# Mutating an antibody Fv against a gamma-butyrobetaine hydroxylase-like domain

A surface of strands and loops asks a binder to satisfy exposed backbone groups and charged side chains while covering the nonpolar patches between them. This was the problem posed by the target, a gamma-butyrobetaine hydroxylase-like N-terminal domain-containing protein from Verrucomicrobiota. Every structure and binding outcome here came from computation, not experiment.

Target: MPASLDLADAQVIGSQLAIRWRDGRESYLPLEDLRRHCPCALCQGESTATTAYAPKPKTYSPASFIVRSLQPVGGYALQIVWADGHATGIYPYSYLLSLGEGSAPPPGS

Starting Fv: VH: QVQLQESGAGLVKPSETLSLTCGVAGGSISDHLWSWIRQPPGKGLEWIGEINGGGNTNYNPSLKSRVTISVDTSKSQFSLKLSSVTAADTAVYYCARGELGTYRVVGLDYWGQGTLVTVSS VL: DIQMTQSPSILSASVGDRVTITCRASQSSFSQLAWYQQKPGKAPTLVIYDKSNLASGVPSRFSGTESGTEFTLTISSLQPDDFATYYCQQNRGNPFTFGQGTKLEIK

The predicted pose of the binder on its target:
Amino acid sequence: MPASLDLADAQVIGSQLAIRWRDGRESYLPLEDLRRHCPCALCQGESTATTAYAPKPKTYSPASFIVRSLQPVGGYALQIVWADGHATGIYPYSYLLSLGEGSAPPPGS
Amino acid sequence: QVQLQESGAGLVKPSETLSLTCGVAGGSISDHLWSWIRQPPGKGLEWIGEINGGGNTNYNPSLKSRVTISVDTSKSQFSLKLSSVTAADTAVYYCARGELGTYRVVGLDYWGQGTLVTVSS
Amino acid sequence: DIQMTQSPSILSASVGDRVTITCRASQSSFSQLAWYQQKPGKAPTLVIYDKSNLASGVPSRFSGTESGTEFTLTISSLQPDDFATYYCQQNRGNPFTFGQGTKLEIK
């Protein structure tokens, strides 16, 4: 019987968010990828279909990839707050799992 | 060497606004987090809030309705205003630098000396 | 809010003793945790960051460990300069709460 998808642990290790799911699966997510694939409305910019007046490119600083805090939300998602002040990123566990599909622990971790 | 120094009035009347400034010497204000922490006499530490060089703030929810933290990068200063003070706001107020590592926050690595603010009639 | 409960509240020890101070988080957490030392009339100073890393200039007799929701600061051979109050602080989420403190006193 597979357990429902739930977070057992999440840690920043080097440049990655390392997630252990309660069912024993693990995900290793580069922080840069998490930031660039933030699911919030402000970050949901797909320019593939709309070209005439494309939104300005997202500008990142080094602080955009520094994790300030990690907070579970409602039993279904993880809020990641970044040191650049971006706090609207609510990452559903299923989204995190899909982003981490095929991932492996970093060397030497 | 980074040095932080709090300044402001040491006596504030109830219902008025506590206002403090932290001067930062020997480093760039834009590359770190900047925090206010307070300690009532004989008691423990309470985190008030923080601001980055871009002006983005995080406030302790218990104080958020009364707190404003600001930064002036051109003067290498950041400030605290706490409105509607009571005797419970009497404390030593510290400013501190939140050092940023490559991917996560290190901690409050430099602190000011602290300044006592007394709320009294 | 994550509460940080330190134990003991007061610890009496002698120079040369091995001492441990414990900080327990109220929730299973992914907290970055820091330890601070504060001497009377002075600002706190950072001792340990990210659970186990020594801050700059901190002697190697200080160490930090973690297990689940429990975090431990250890001083392997207590020196006169180490008598102070120690605070932990969690950096998991806002508010970034401190423990209530452990006063380390000379026996």

Numbering is sequential along each chain. Antibody residues are marked heavy or light, and all others belong to the target.

In the starting model, Arg68 formed a salt bridge with heavy Glu50 and lay against heavy Leu33, heavy Val105 and light Phe96. Heavy Tyr103 and light Arg92 made backbone hydrogen bonds with Val67 and Leu70, respectively.

1. Heavy Gly98→Ala and light Ser31→Asn increased predicted affinity, and the variant became the current lead. Light Ser31 had made no lasting contact, whereas the longer asparagine lay against Gln11 and hydrogen-bonded to the Val12 backbone. Heavy position 98 stayed out of the interface, and heavy Asn52 lost its bond to Asp84. The new amide offered the likelier explanation, although the mutations were not tested separately.

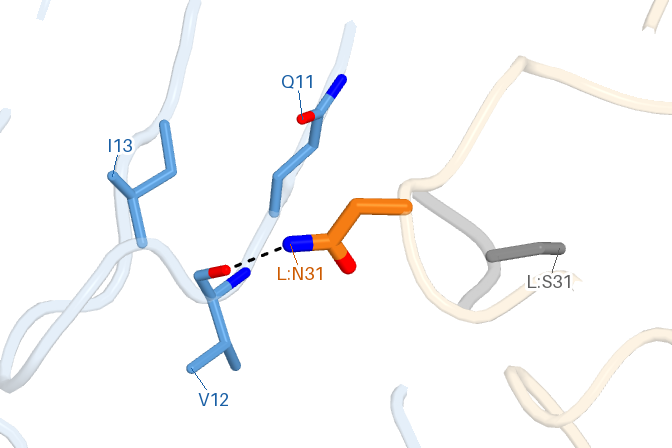
Light Ser31→Asn near target Gln11, Val12 and Ile13, with the old side chain overlaid in gray, the new one orange and the target blue. Throughout, dashed lines are the polar contacts of just the one model drawn; the text goes by what most predictions agree on, which may be fewer bonds.

2. With heavy Leu33→Ile and light Asn91→Pro, predicted affinity was far lower. In the current lead, both original residues had grazed Arg68, with the leucine also near Ala83 and the asparagine near Ser69. The variant could not be placed reliably on the target and was dropped. Such marginal contacts did not explain so large a loss.

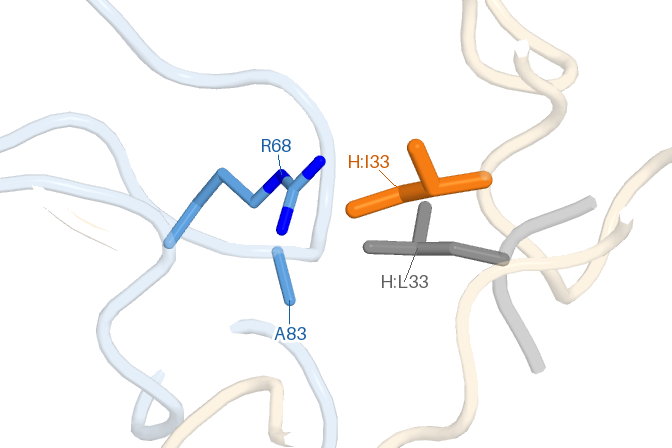
Heavy Leu33→Ile beside target Arg68 and Ala83.

3. Light Asn53→Lys with light Arg92→Leu was computed to be favorable, and both were kept. Light Leu92 preserved the backbone bond to Leu70 and added packing against Val12 and Leu70, nonpolar neighbors that plausibly suited leucine better than arginine. Light position 53 had no persistent contact in either form. Elsewhere, light Asn91 gained a backbone bond to Arg68 and heavy Asn52 switched from Ala83 to Asp84, while heavy Tyr103 lost its Val67 bond and heavy Arg104 its packing on Val12.

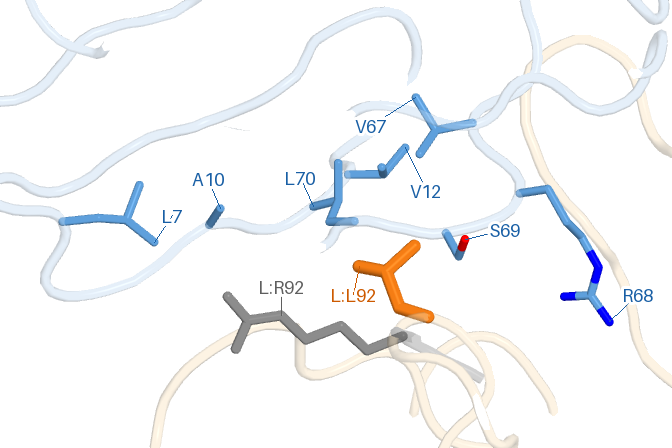
Light Arg92→Leu among target Val12, Arg68, Ser69 and Leu70.

4. Heavy Arg104→Thr, made alone, gave higher predicted affinity and was carried forward. The arginine had only skimmed Ile13, Gly14 and Ile66, but threonine settled against Val12. Neighboring heavy Tyr103 regained its Val67 bond and traded contact with Phe65 for Gly14. At Ala83, a bond from heavy Asn52 returned and packing by heavy Leu100 lapsed. A compact side chain probably let CDR-H3 fit more closely.

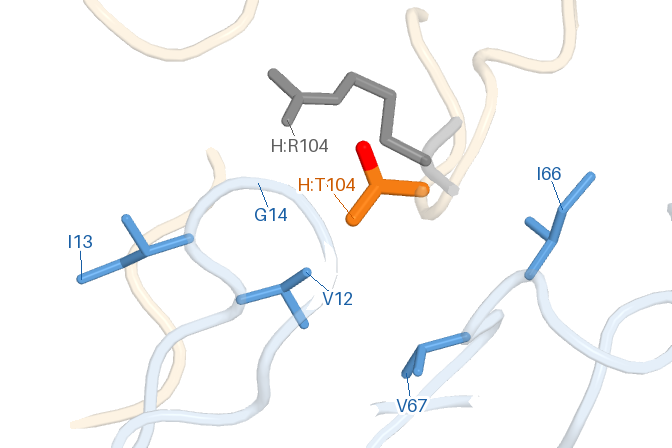
Heavy Arg104→Thr with target Val12, Ile13, Gly14 and Ile66.

5. Light Asn91→Asp and light Leu92→Ser left predicted affinity essentially unchanged, so the current lead stood. The aspartate formed a salt bridge with Arg68 in place of a backbone hydrogen bond. The serine kept the backbone pairing with Leu70 and exchanged packing there for another hydrogen bond. These polar gains may only have offset the lost contacts and the cost of shedding water.

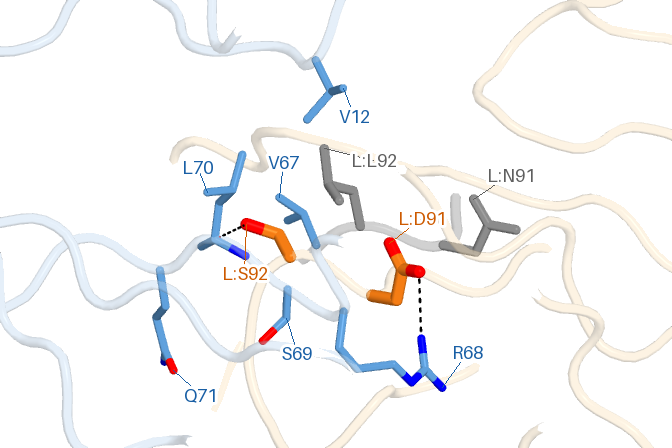
Light Asn91→Asp and light Leu92→Ser along target Arg68, Ser69 and Leu70.

6. After heavy Asn56→Ile and heavy Gly101→Ile, predicted affinity decreased sharply, and neither was kept. Each isoleucine reproduced its predecessor's contact, the first resting on Gly85 and the second brushing Ile66. However, heavy Tyr103 lost its Val67 bond and shifted from Gly14 to Phe65, and heavy Asn52 lost its bond to Ala83. Replacing a flexible glycine with a branched residue may have distorted CDR-H3, though either mutation could have contributed.

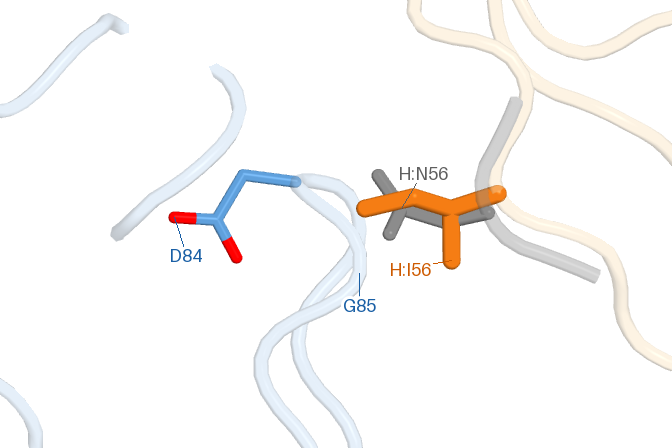
Heavy Asn56→Ile next to target Asp84 and Gly85.

7. Heavy Tyr103→His, light Phe30→Glu and light Phe96→Gln were together computed to be strongly unfavorable and were discarded. Heavy Tyr103 had covered Gly14, Ser15 and Leu31. Light Phe30 had lain across Ala10, Leu70, Pro72 and Leu78, and light Phe96 against Arg68 and Ser69. No dependable model of the complex emerged, perhaps because more polar side chains removed packing from several patches at once.

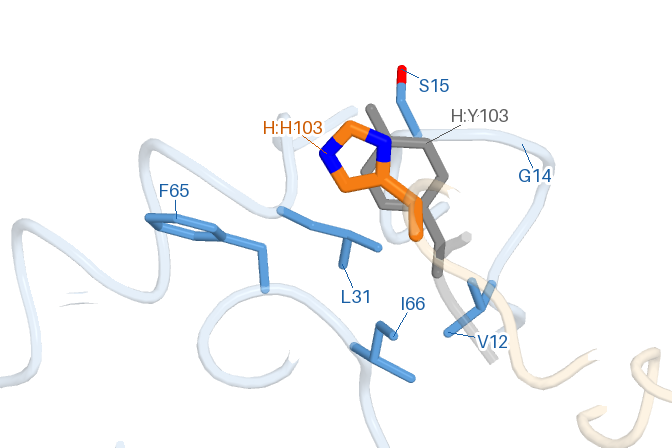
Heavy Tyr103→His near target Gly14, Ser15 and Leu31.

8. Heavy Glu50→Pro with heavy Gly101→Asn gave much lower predicted affinity, and the current lead was retained. The glutamate had both packed against Arg68 and paired with its charge, while the glycine had scarcely met Ile66. The variant's position on the target was uncertain. Proline cannot form that salt bridge and tends to disrupt strands, making it a plausible cause, but the loss of glycine may also have mattered.

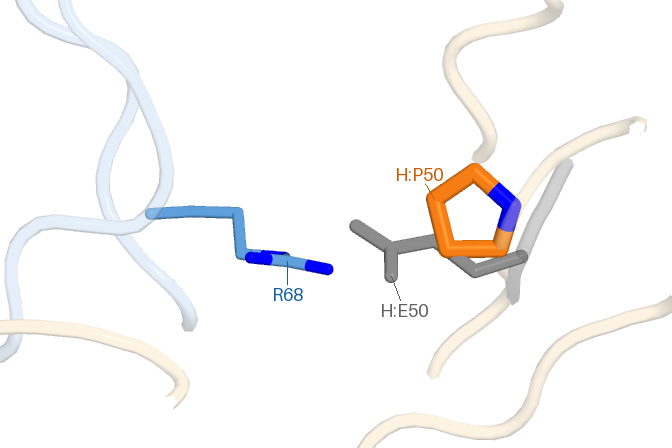
Heavy Glu50→Pro, superimposed on the earlier pose, with target Arg68.

9. For heavy Leu100→Asp and light Phe30→Leu, predicted affinity decreased greatly, and the pair was set aside. The aspartate still met Ile66, but placed a charge against a hydrocarbon side chain. Light Leu30 retained Ala10 and Pro72 as packing partners, yet lost Leu70, Leu78 and the backbone bond to Ala10. Heavy Leu33 also stopped packing against Arg68. Poorer nonpolar coverage by both chains was a reasonable explanation.

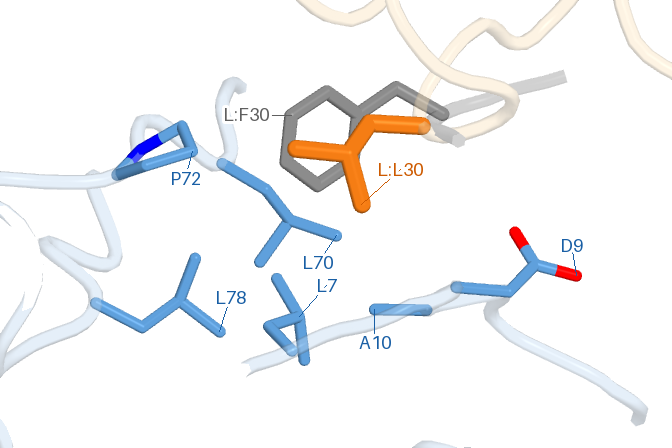
Light Phe30→Leu facing target Ala10, Leu70, Pro72 and Leu78.

10. Heavy Leu33→Ile, heavy Gly54→Asp and light Asn91→Pro increased predicted affinity, and all entered the current lead. The isoleucine extended packing from Arg68 to Ala83, the proline kept the backbone bond to Arg68, and heavy position 54 remained without a stable partner. Heavy Thr104 gained a bond to the Val67 backbone, light Ser28 gained one to Asp9, and heavy Leu100 reached Ala83, although some packing on Arg68 and Leu70 was lost. The same isoleucine and proline had been unfavorable together in round 2. Their effect therefore appeared to depend on heavy Asp54, on the mutations adopted in between, or on both.

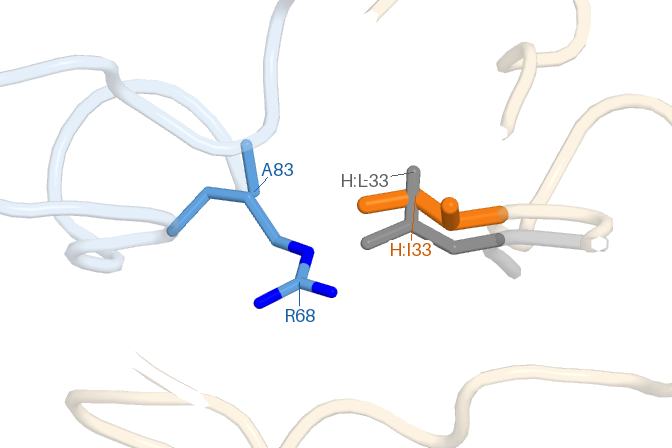
Heavy Leu33→Ile with target Arg68 and Ala83.

11. Heavy Tyr103→His and heavy Thr104→Trp were computed to be highly unfavorable and were not adopted. Both original residues had bonded to the Val67 backbone, with the tyrosine covering Gly14, Ser15 and Leu31 and the threonine touching Val12. The variant yielded no trustworthy bound arrangement. Tryptophan may have been too bulky where threonine had outperformed arginine, but the histidine also featured in round 7 and could have shared the blame.

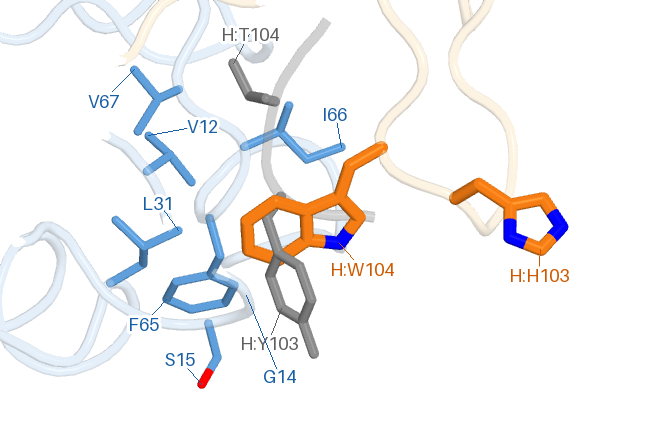
Heavy Tyr103→His and heavy Thr104→Trp, placed on the earlier pose, near target Val12, Leu31 and Val67.

12. With heavy Asn52→Lys and heavy Leu100→Arg, predicted affinity was far lower, leaving the current lead in place. The asparagine had bonded to the Asp84 backbone, and the leucine had rested on Ile66 and Ala83. The new contacts could not be modelled reliably. Long cationic side chains probably suited neither a close backbone bond nor a nonpolar patch, despite the acidic residue nearby.

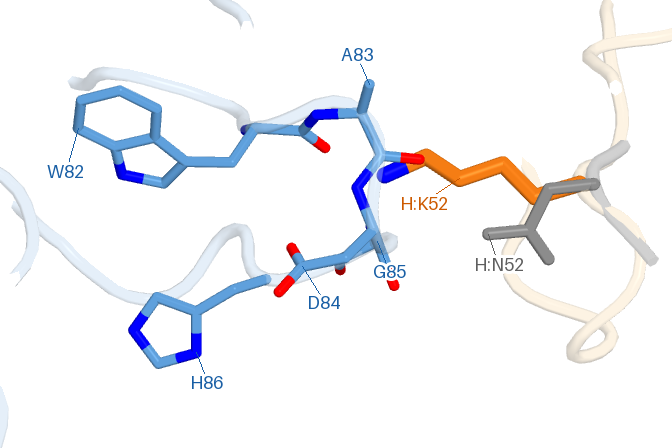
Heavy Asn52→Lys, overlaid on the earlier pose, beside target Ala83, Asp84 and Gly85.

13. Heavy Gly101→Met and heavy Tyr103→Val caused a large decrease in predicted affinity and were rejected. Methionine, like glycine, only brushed Ile66. Valine kept the tyrosine's partners and backbone bond and added Val12, so the local contacts did not explain the result. Farther off, heavy Leu100 lost Ala83, and the Asp84 bond passed from heavy Asn52 to heavy Asn56, suggesting that the loops had shifted.

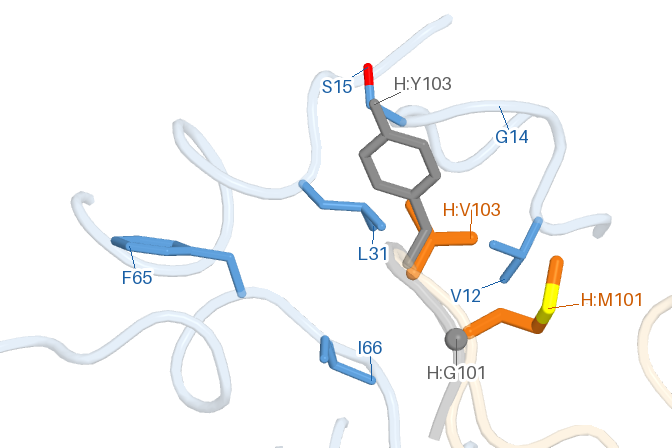
Heavy Gly101→Met and heavy Tyr103→Val with target Val12, Gly14, Leu31 and Ile66.

14. The combination of heavy Leu100→Phe, light Phe30→Ile and light Pro91→Tyr had much lower predicted affinity and was not kept. Heavy Phe100 still covered Ile66 and Ala83, but light Ile30 lost the packing on Ala10 and Leu70, and light Tyr91 lost the backbone bond to Arg68. Bonds from heavy Asn52, heavy Thr104 and light Ser28 also disappeared. The contacts pointed toward a poorer light-chain fit without isolating a cause.

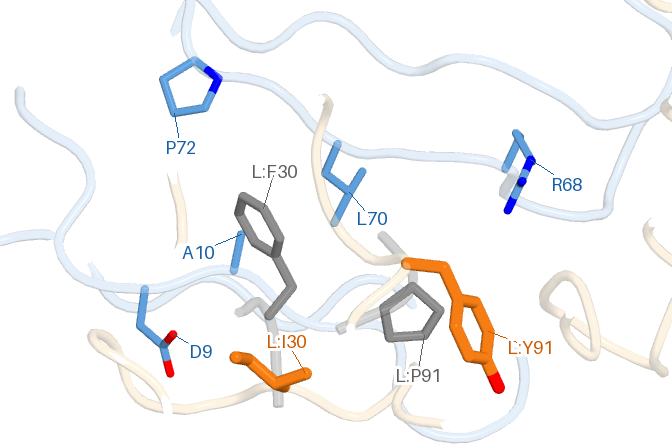
Light Phe30→Ile and light Pro91→Tyr near target Ala10, Arg68 and Leu70.

15. Heavy Leu100→Phe, heavy Gly101→Gln and light Leu92→Gly were computed to be very unfavorable, and the current lead remained. The phenylalanine held Ile66 but not Ala83, and the glutamine lost the faint contact with Ile66. Light Gly92 no longer paired with the Leu70 backbone, as arginine, leucine and serine all had, possibly because glycine loosened the loop. Heavy Ile33 also lost its packing on Arg68, heavy Asn56 its contact with Gly85, and heavy Thr104 its Val67 bond.

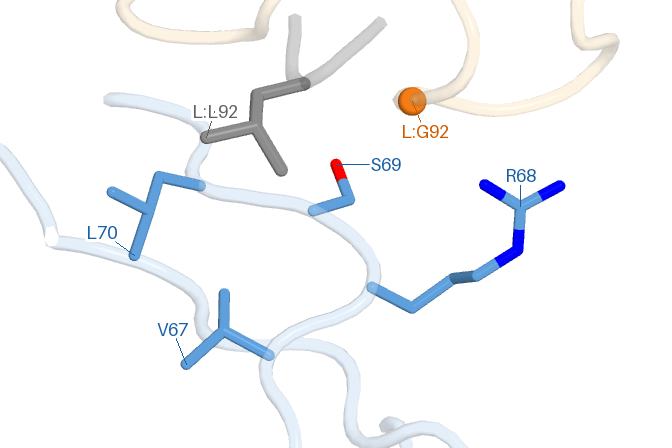
Light Leu92→Gly alongside target Arg68, Ser69 and Leu70.

The best design came from round 10, with a confidently modelled interface and far higher predicted affinity than the starting Fv. Its heavy chain carried Leu33→Ile, Gly54→Asp, Gly98→Ala and Arg104→Thr, and its light chain Ser31→Asn, Asn53→Lys, Asn91→Pro and Arg92→Leu.

Final Fv: VH: QVQLQESGAGLVKPSETLSLTCGVAGGSISDHIWSWIRQPPGKGLEWIGEINGDGNTNYNPSLKSRVTISVDTSKSQFSLKLSSVTAADTAVYYCARAELGTYTVVGLDYWGQGTLVTVSS VL: DIQMTQSPSILSASVGDRVTITCRASQSSFNQLAWYQQKPGKAPTLVIYDKSKLASGVPSRFSGTESGTEFTLTISSLQPDDFATYYCQQPLGNPFTFGQGTKLEIK

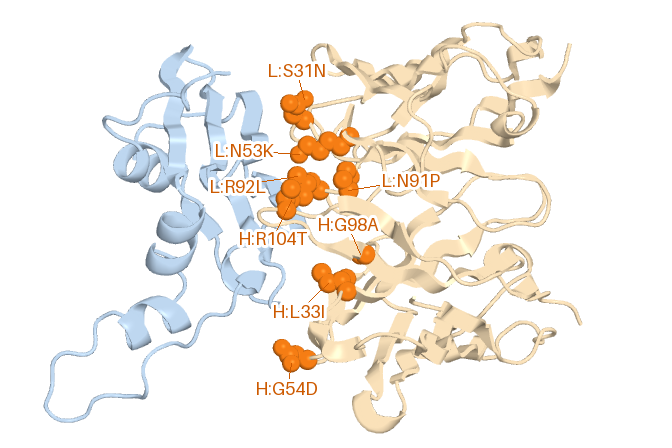
The final complex, with the target pale blue, the Fv pale orange and the mutated side chains as orange spheres.

Overall, the predictions favored a binder that surrounded Arg68 and satisfied the backbone on either side of it. Heavy Glu50 supplied the countercharge, heavy Ile33 and light Phe96 the nonpolar packing, and light Pro91 a backbone hydrogen bond. Aromatic heavy Tyr103 and compact heavy Thr104 engaged Val67, while light Leu92 paired with Leu70. Around this center, the models favored aliphatic heavy Leu100 over Ile66 and Ala83, aromatic light Phe30 over Ala10 and Leu70, and small polar residues at heavy Asn52, light Asn31 and light Ser28 for Asp84, Gln11 and Asp9, respectively.

The predictions argued against charge at heavy position 100, bulk at heavy 104, glycine at light 92, and replacement of heavy Glu50, heavy Gly101, heavy Tyr103 or light Phe30. Only heavy Arg104→Thr was tested alone, so the other preferences were inferred from combinations and could change with the surrounding sequence.